# Fitting a minibinder to a Streptomyces endonuclease domain-containing protein

A phenylalanine sits among arginines and prolines on the surface of this target, an endonuclease domain-containing protein from Streptomyces. Nearby, a methionine and a leucine offer more nonpolar surface. An 81-residue minibinder covers the site with its first and third helices.

The target sequence, which may be one domain of the protein: MPDEDPVELLVAWQAGRCAGCGHAFHSDAVVDHCHETGLVRGLLCTQCNNAEGIAPPRHPRWFRYRTMPPALILGLHLQYGKPVRRRLVQLVAEVEGSAIQGG

The starting binder: SNSLADEIEVKQLINELVDLLQKLPNKPSEEVRKQIRKVLFRLKEIGTPKDIELVKRILKMAVRNGVDEEDVSWFEEILNQ

Here is the predicted structure of the unmutated complex.
Amino acid sequence: MPDEDPVELLVAWQAGRCAGCGHAFHSDAVVDHCHETGLVRGLLCTQCNNAEGIAPPRHPRWFRYRTMPPALILGLHLQYGKPVRRRLVQLVAEVEGSAIQGG
Amino acid sequence: SNSLADEIEVKQLINELVDLLQKLPNKPSEEVRKQIRKVLFRLKEIGTPKDIELVKRILKMAVRNGVDEEDVSWFEEILNQ
């Protein structure tokens, strides 16, 4: 699996859901990254991304996320940037499109 | 069975490890350190090399998130034995 699309691996690992709150992504999925390394940590909704950014170091939810983020669990060394963000947009649109078509 | 049961136990141990690490910055306690060491010894006993590498990465991240560097150095030493 290491030779597969790393953004797709993250979306699949997270089951199309925010790593913070667990709700399914809509158009609000964002790529979160470690400020110090530039490496992707996981995928969050906008609300959780903002909450993580202001949470104190010992916040129980955000300590767990920061210490064991999805990218670390999967062994991914994925540099944050435009290609990753664009790929996420594509993948979330595919998930939303499938749910709308389900019929 | 042994391999599947070990995978489940490893996952549970890693979750417990993170919960215990979270407690150290708030309430440093030798009891918590002892519990962490027990978890790490068990992980070393049943974990794969990939599991152990993940645990080492988690420990490094714990330092960034407020766990004392000296404690983590000691925990890492258990995994390197």
């Amino acid at each position: 699996m290491p030779d597969e699309d790393p953004v797709e691996l993250l979306v699949a690992w997270q089951a199309g859901r925010c790593a913070g709150c667990g709700h399914a992504f809509h158009s609000d999925a964002v790529v979160d990254h470690c400020h110090e390394t530039g490496l992707v940590r996981g995928l969050l909704c906008t609300q959780c991304n903002n909450a993580e950014g202001i949470a104190p170091p010992r916040h129980p939810r955000w300590f767990r996320y920061r210490t064991m983020p999805p990218a670390l669990i999967l062994g991914l060394h994925l540099q944050y940037g435009k290609p990753v963000r664009r790929r996420l947009v594509q993948l979330v649109a595919e998930v939303e499109g499938s749910a709308i078509q389900g019929g | 069975s042994n391999s599947l049961a070990d995978e489940i136990e490893v996952k549970q141990l890693i979750n417990e490890l993170v919960d215990l690490l979270q407690k150290l910055p708030n309430k440093p306690s030798e009891e918590v350190r002892k519990q962490i060491r027990k978890v790490l010894f068990r992980l070393k006993e049943i974990g794969t090399p990939k599991d152990i590498e993940l645990v080492k990465r988690i420990l490094k991240m714990a330092v960034r998130n407020g766990v004392d560097e000296e404690d983590v150095s000691w925990f890492e030493e258990i995994l390197n034995q």

Binder helix 1 runs past target R58, F63, R64 and M68, while helix 3 meets target E36, F63, T67, M68 and L72. Every structure and outcome here is a computed prediction, and none comes from a laboratory measurement. Each mutant changes the binder and is compared with the current lead, the best design so far, from which it is made.

## L54V/N65H

In helix 3, binder L54 touches target L72, while binder N65 rests on target F63 and hydrogen-bonds to T67. What happens when they become valine and histidine?

Predicted affinity decreases, and the starting design stays. The mutant cannot be placed reliably on the target, so no contacts show which change is responsible.

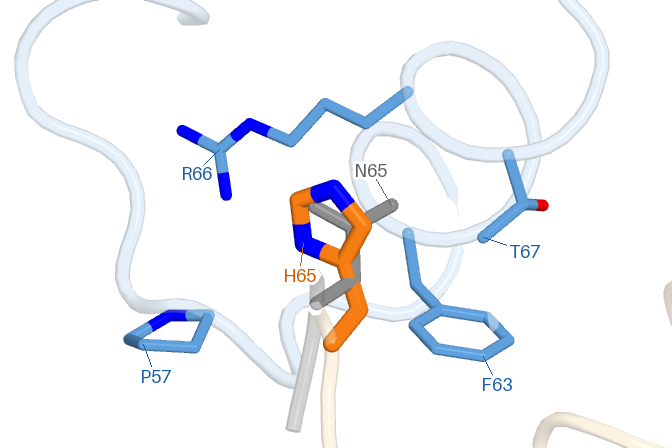
N65H beside target F63, R66 and T67, with the old side chain gray, the new one orange and target residues blue. In every panel, a dashed line is a polar contact in that particular model; the discussion ignores those that don't recur across predictions.

## I14P/N65R

What if arginine takes that same position by target F63 and T67, while proline replaces binder I14, a helix 1 contact with target M68?

Predicted affinity decreases sharply, and both changes are dropped. No dependable binding arrangement emerges. Proline lacks the backbone NH that helices rely on and may distort helix 1, but the arginine could also contribute.

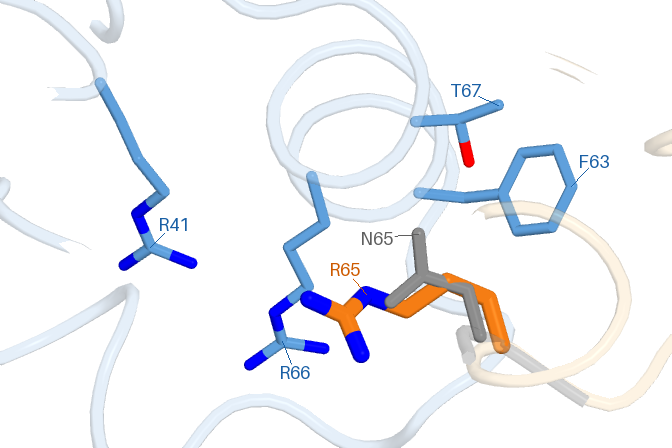
N65R with target R41, F63, R66 and T67.

## N65Q

Glutamine keeps the amide of binder N65 on a longer stem. How does it fare beside target F63 and T67?

Predicted affinity is about the same, so asparagine stays. Glutamine touches target F63 and R66 but loses the hydrogen bond to T67. The added packing may offset that loss.

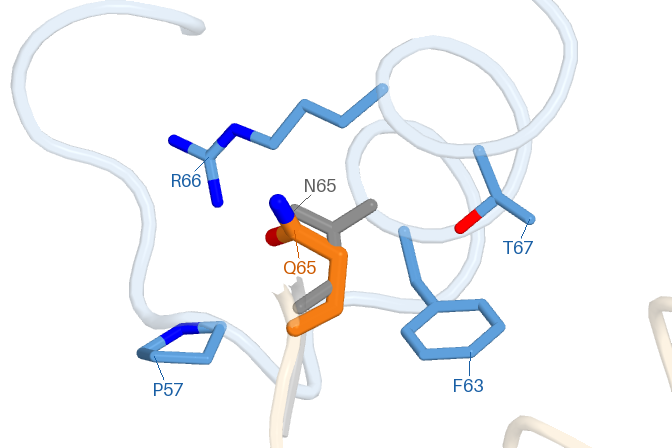
N65Q near target P57, F63, R66 and T67.

## I58M

Binder I58, in helix 3, lies against target M68. What does methionine do here?

It brings a large decrease in predicted affinity and is set aside. The mutant's placement is too uncertain to offer an explanation, though a flexible chain might brace this interface less well than branched isoleucine.

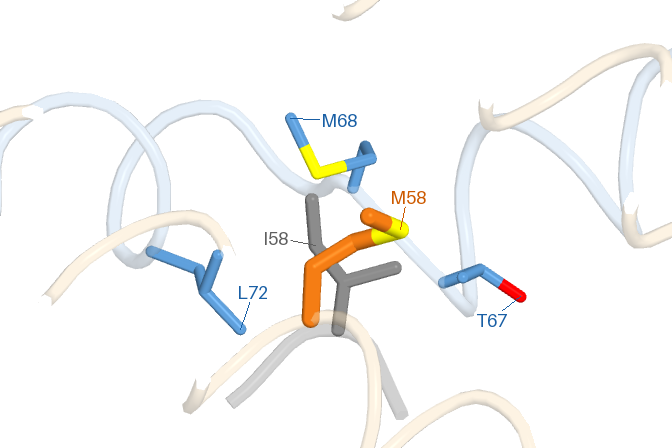
I58M with target T67, M68 and L72.

## N15S/A62V

Binder N15, in helix 1, hydrogen-bonds to target R64, and binder A62, in helix 3, only grazes target T67. What follows from serine at the first and valine at the second?

Predicted affinity decreases greatly, leaving the starting design in place. There is no trustworthy model of the complex. Serine may be too short, or valine too bulky, and this pair cannot separate the two.

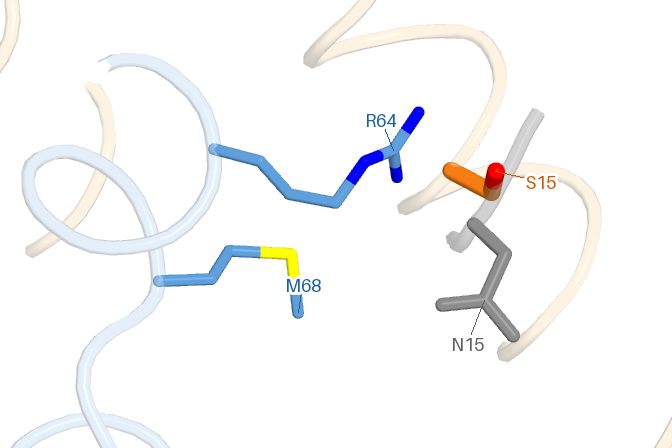
N15S beside target R64 and M68.

## P25F/I58M

Binder P25, in helix 1, touches target R58 and makes a backbone hydrogen bond to it. What if it becomes phenylalanine while binder I58, next to target M68, again becomes methionine?

Predicted affinity increases, and both changes enter the current lead. Binder F25 keeps the backbone bond and spreads over target P57, R58 and F63, while binder M58 meets target T67 and M68. Elsewhere, binder L54 gains target I73 and binder V18 loses target F63.

Since I58M alone fares poorly, the gain points to P25F. Its broad ring probably suits a surface built from proline, phenylalanine and an arginine's long side chain.

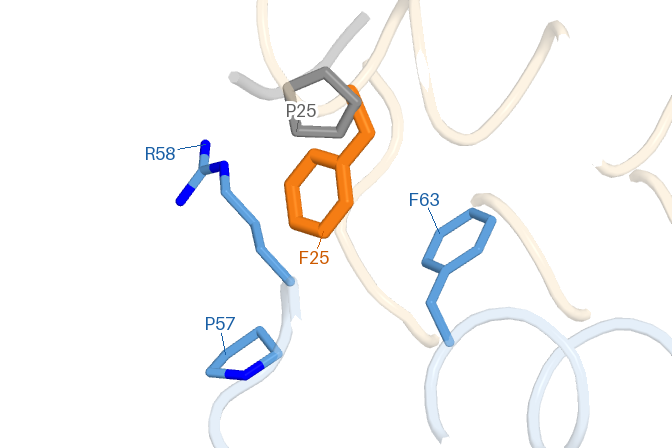
P25F with target P57, R58 and F63.

## N15L

Binder N15 still hydrogen-bonds to target R64. How does leucine, similar in size but nonpolar, compare?

Predicted affinity decreases, so N15 is retained. Leucine finds no lasting contact with the target, which suggests that the amide's bond to the arginine is useful.

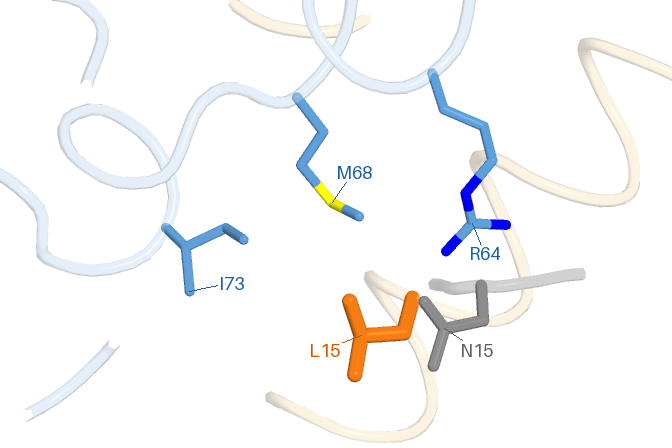
N15L near target R64, M68 and I73.

## Q22Y

In the current lead, binder Q22 in helix 1 rests against target P60 and F63. What comes of a tyrosine there?

Predicted affinity increases, and Y22 is carried forward. It keeps those contacts, leans on target R58 and hydrogen-bonds to that residue's backbone. Binder N26 also gains a hydrogen bond to target R58, while binder I14 leaves target M68. A ring with a polar group plausibly works here because it can cover nonpolar surface while pairing with exposed backbone.

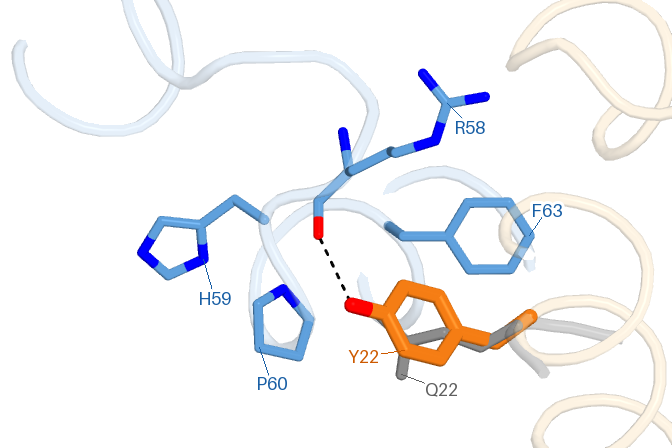
Q22Y beside target R58, H59, P60 and F63.

## A62N

Binder A62 scarcely reaches target T67. What happens with the larger, polar asparagine?

Predicted affinity decreases steeply, and alanine stays. Asparagine touches target T67 and hydrogen-bonds to it, but binder M61 loses that threonine and binder N65 loses a bond to the backbone of target R66. The extra bulk seems to displace its neighbours, costing more than the new bond returns.

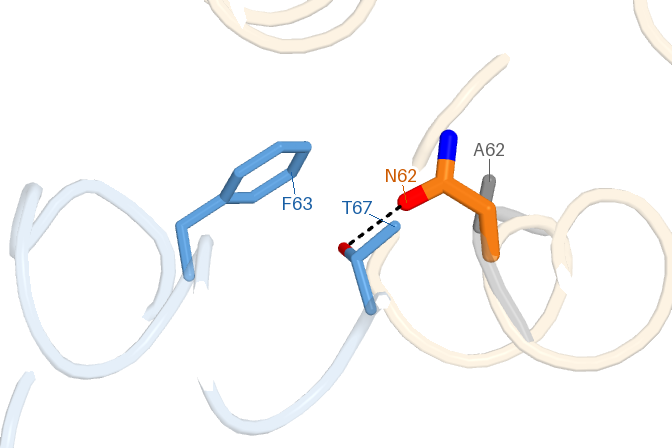
A62N with target F63 and T67.

## R57I/N65Q

Binder R57, in helix 3, lies along target L72 and H77 and hydrogen-bonds to the L76 backbone. Binder N65 touches target F63 and R66, bonding to T67 and the R66 backbone. What if they become isoleucine and glutamine?

The pair decreases predicted affinity and is not kept. Isoleucine holds only target L72, glutamine keeps the packing without the hydrogen bonds, and binder N26 no longer rests on target R58. Lost polar contacts are a likely cause, though either change could be responsible.

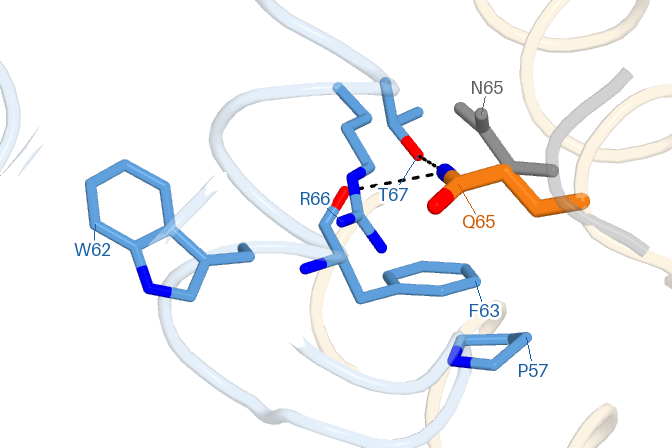
N65Q among target W62, F63, R66 and T67.

## M61N

Binder M61, in helix 3, sits against target T67. How does asparagine fare in its place?

Predicted affinity increases, making this mutant the current lead. Binder N61 still touches target T67 and hydrogen-bonds to the backbone of R66 and T67, while binder N65 gives up its bond to the target R66 backbone. A shorter side chain may simply fit better, so the new bonds need not be the cause.

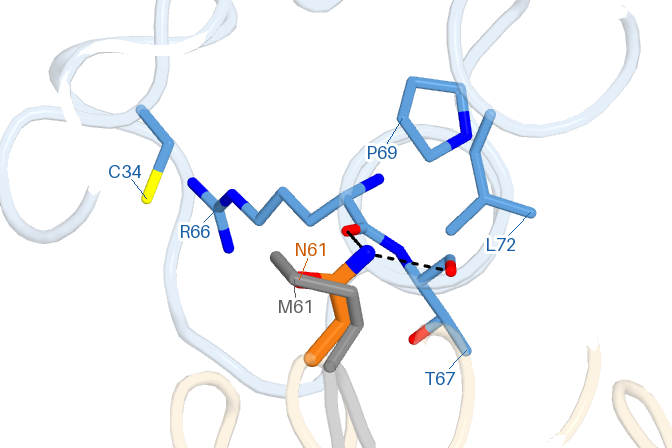
M61N near target R66, T67, P69 and L72.

## F25Y/R57E

Binder F25 covers target P57, R58 and F63, and binder R57 reaches target L72, L76 and H77. What results from adding a hydroxyl to the first and reversing the charge of the second?

The result is a decrease in predicted affinity, and neither change is adopted. Tyrosine covers the same residues but loses the backbone bond to target R58. Glutamate touches only target L72, and binder I14 regains target M68. Glutamate cannot replace arginine as a hydrogen-bond donor, which may matter, but the tyrosine's share is unknown.

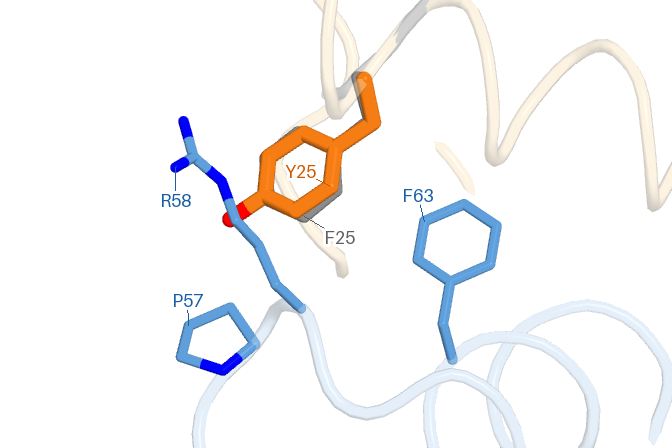
F25Y against target P57, R58 and F63.

## N61L

Binder N61 touches target T67 and bonds to the backbone there and at R66. What if leucine, with a similar shape but no amide, replaces it?

Predicted affinity is essentially unchanged, and N61 remains. Leucine contacts target T67, P69 and L72. Binder N65 recovers its bond to the target R66 backbone, and binder R64 loses its packing against target E36. Since asparagine and leucine perform alike, a compact shape may count for more than polarity here.

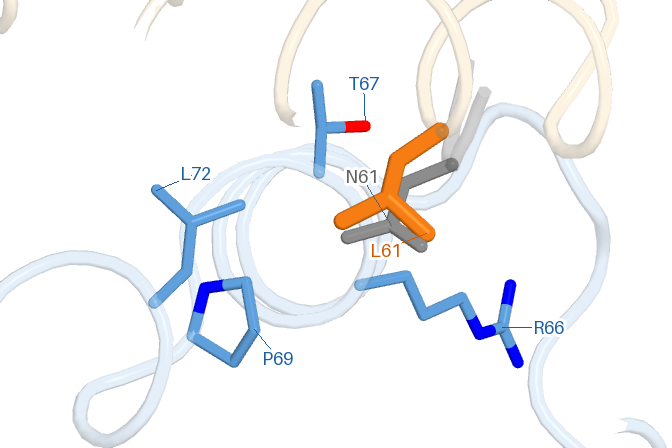
N61L with target R66, T67, P69 and L72.

## Y22H

Binder Y22 lies against target R58, P60 and F63 and bonds to the R58 backbone. How does histidine's smaller ring compare?

Predicted affinity holds about level, so tyrosine stays. Histidine keeps the backbone bond and the contacts with target P60 and F63. It no longer leans on target R58, and binder N26 loses its hydrogen bond to that arginine. Either polar ring appears to supply what matters most.

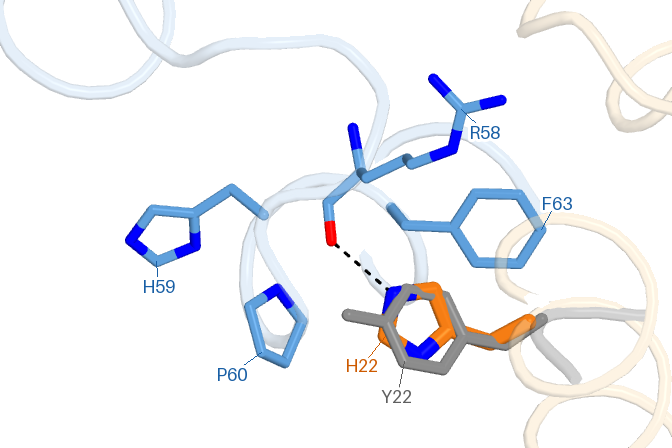
Y22H near target R58, H59, P60 and F63.

## M58I

Binder M58 touches target T67 and M68. What happens when the original isoleucine returns?

There is little difference in predicted affinity, and methionine is kept. Isoleucine meets target M68 and L72, while binder L21 loses target F63. A choice that matters greatly in the starting design is now nearly neutral, perhaps because the contacts gained since then steady the interface.

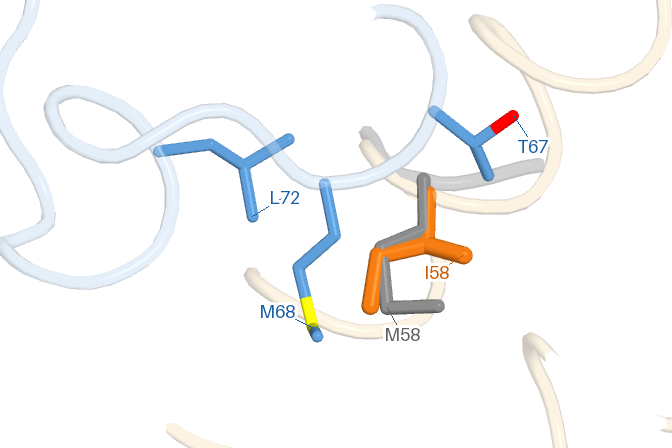
M58I beside target T67, M68 and L72.

## R57I

Binder R57 spans target L72 and H77 and bonds to the L76 backbone. What does isoleucine do with no accompanying change?

Predicted affinity decreases, so arginine remains. Only the contact with target L72 survives at this position. The arginine's reach and hydrogen-bonding tip therefore seem valuable, and their loss could be enough to explain the earlier pairs that remove it.

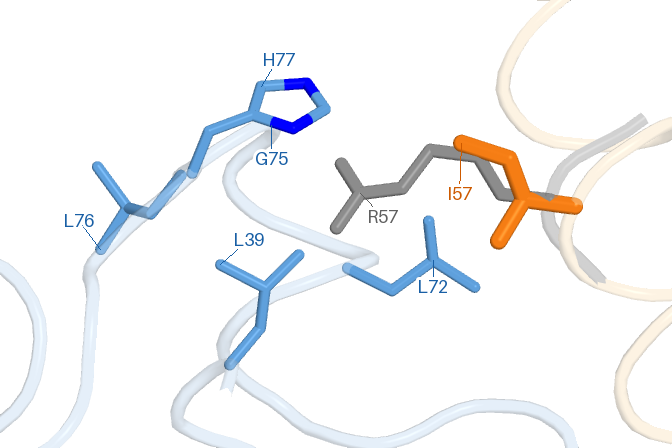
R57I with target L72, G75, L76 and H77.

## F25M/N65M

Binder F25 sits on target P57, R58 and F63, while binder N65 touches target F63 and R66 and bonds to T67. What if both become methionine?

Predicted affinity decreases, and the current lead stands. Both methionines keep the packing partners, but the backbone bond to target R58 and the bond to target T67 disappear. Binder I14 and L54 gain target M68, and binder R57 gains a hydrogen bond to target H77. These additions apparently fail to compensate, though neither change can be singled out.

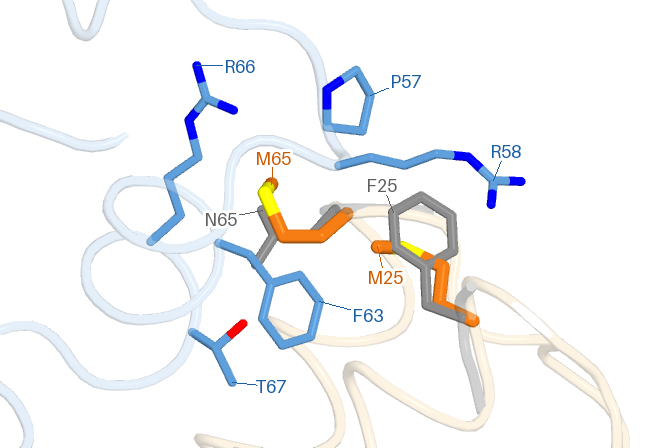
N65M and F25M with target P57, R58, F63, R66 and T67.

## Y22P/R57S

Binder Y22 engages target R58, P60 and F63, and binder R57 engages target L72, L76 and H77. How do proline and serine fare in their places?

A large decrease in predicted affinity rules the pair out. Proline retains only target F63, and serine only target L72. Binder F25, N26 and L54 lose their packing against target P57, R58 and I73 respectively, while binder I14 and L54 pick up target M68. This suggests a shifted interface, possibly from shortening both side chains and straining helix 1 with proline.

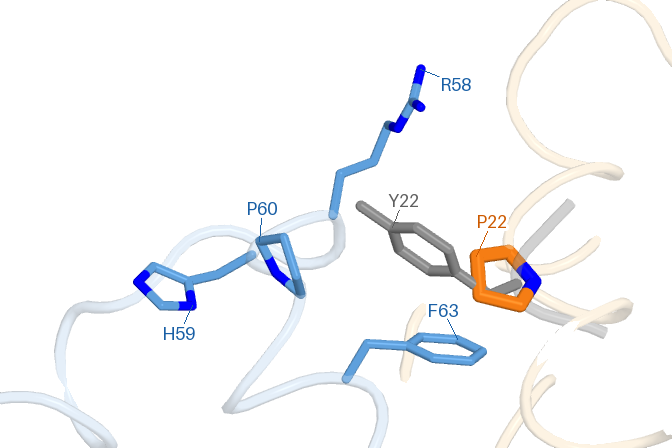
Y22P beside target R58, H59, P60 and F63.

## A62W

Binder A62 makes only glancing contact with target T67. What does tryptophan do there?

Predicted affinity decreases substantially, and alanine is kept. Tryptophan reaches target F63, but binder L21 and V67 lose that ring, and binder N15 loses its bond to target R64. As with asparagine, a larger residue seems to crowd out existing contacts.

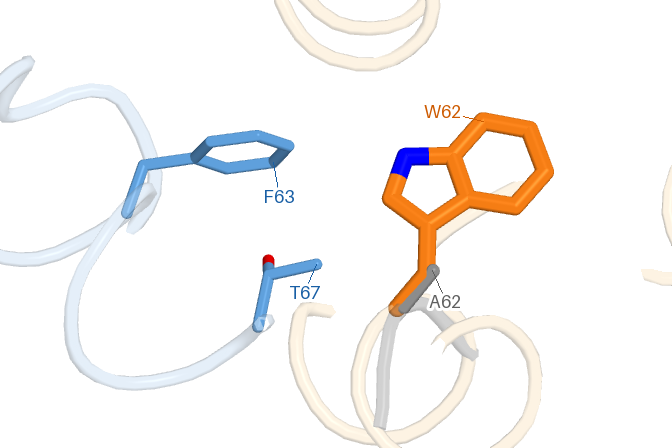
A62W near target F63 and T67.

## P25F/I58M/Q22Y/M61N

The best design overall carries these four changes. Its predicted affinity is far higher than that of the starting binder, and its interface is modelled with confidence.

Its sequence: SNSLADEIEVKQLINELVDLLYKLFNKPSEEVRKQIRKVLFRLKEIGTPKDIELVKRMLKNAVRNGVDEEDVSWFEEILNQ

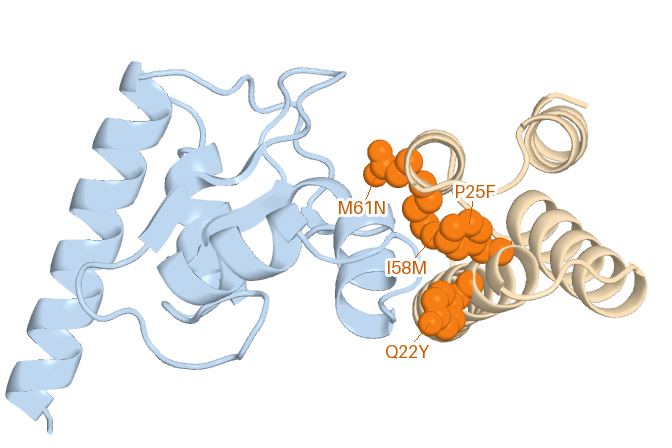
The whole final complex, with the target pale blue, the binder pale orange and side chains that differ from the start as orange spheres.

## What does this target want from a binder?

On helix 1, the predictions favor aromatic side chains facing target P57, R58, P60 and F63: phenylalanine at binder position 25, and tyrosine or histidine at 22, where a polar group can bond to the target backbone. Binder L21 and the loop residue V67 add nonpolar cover around target F63. Target R64 is met by polar partners, with binder N15 favored over leucine and binder D19 forming a salt bridge that no mutant tests.

On helix 3, the predictions favor arginine at binder position 57, reaching past target L72 to H77 and the L76 backbone. Binder position 61 suits a compact asparagine or leucine against target T67. Position 58 accepts methionine or isoleucine against target M68 once the other changes are present. Asparagine serves at binder position 65, with glutamine comparable in the starting design.

The predictions argue against enlarging binder A62, shortening binder R57 or removing the amide of binder N15. Prolines at binder positions 14 and 22 also look risky, although each is tried only alongside another change. A new contact is best judged together with the neighbouring contacts it displaces.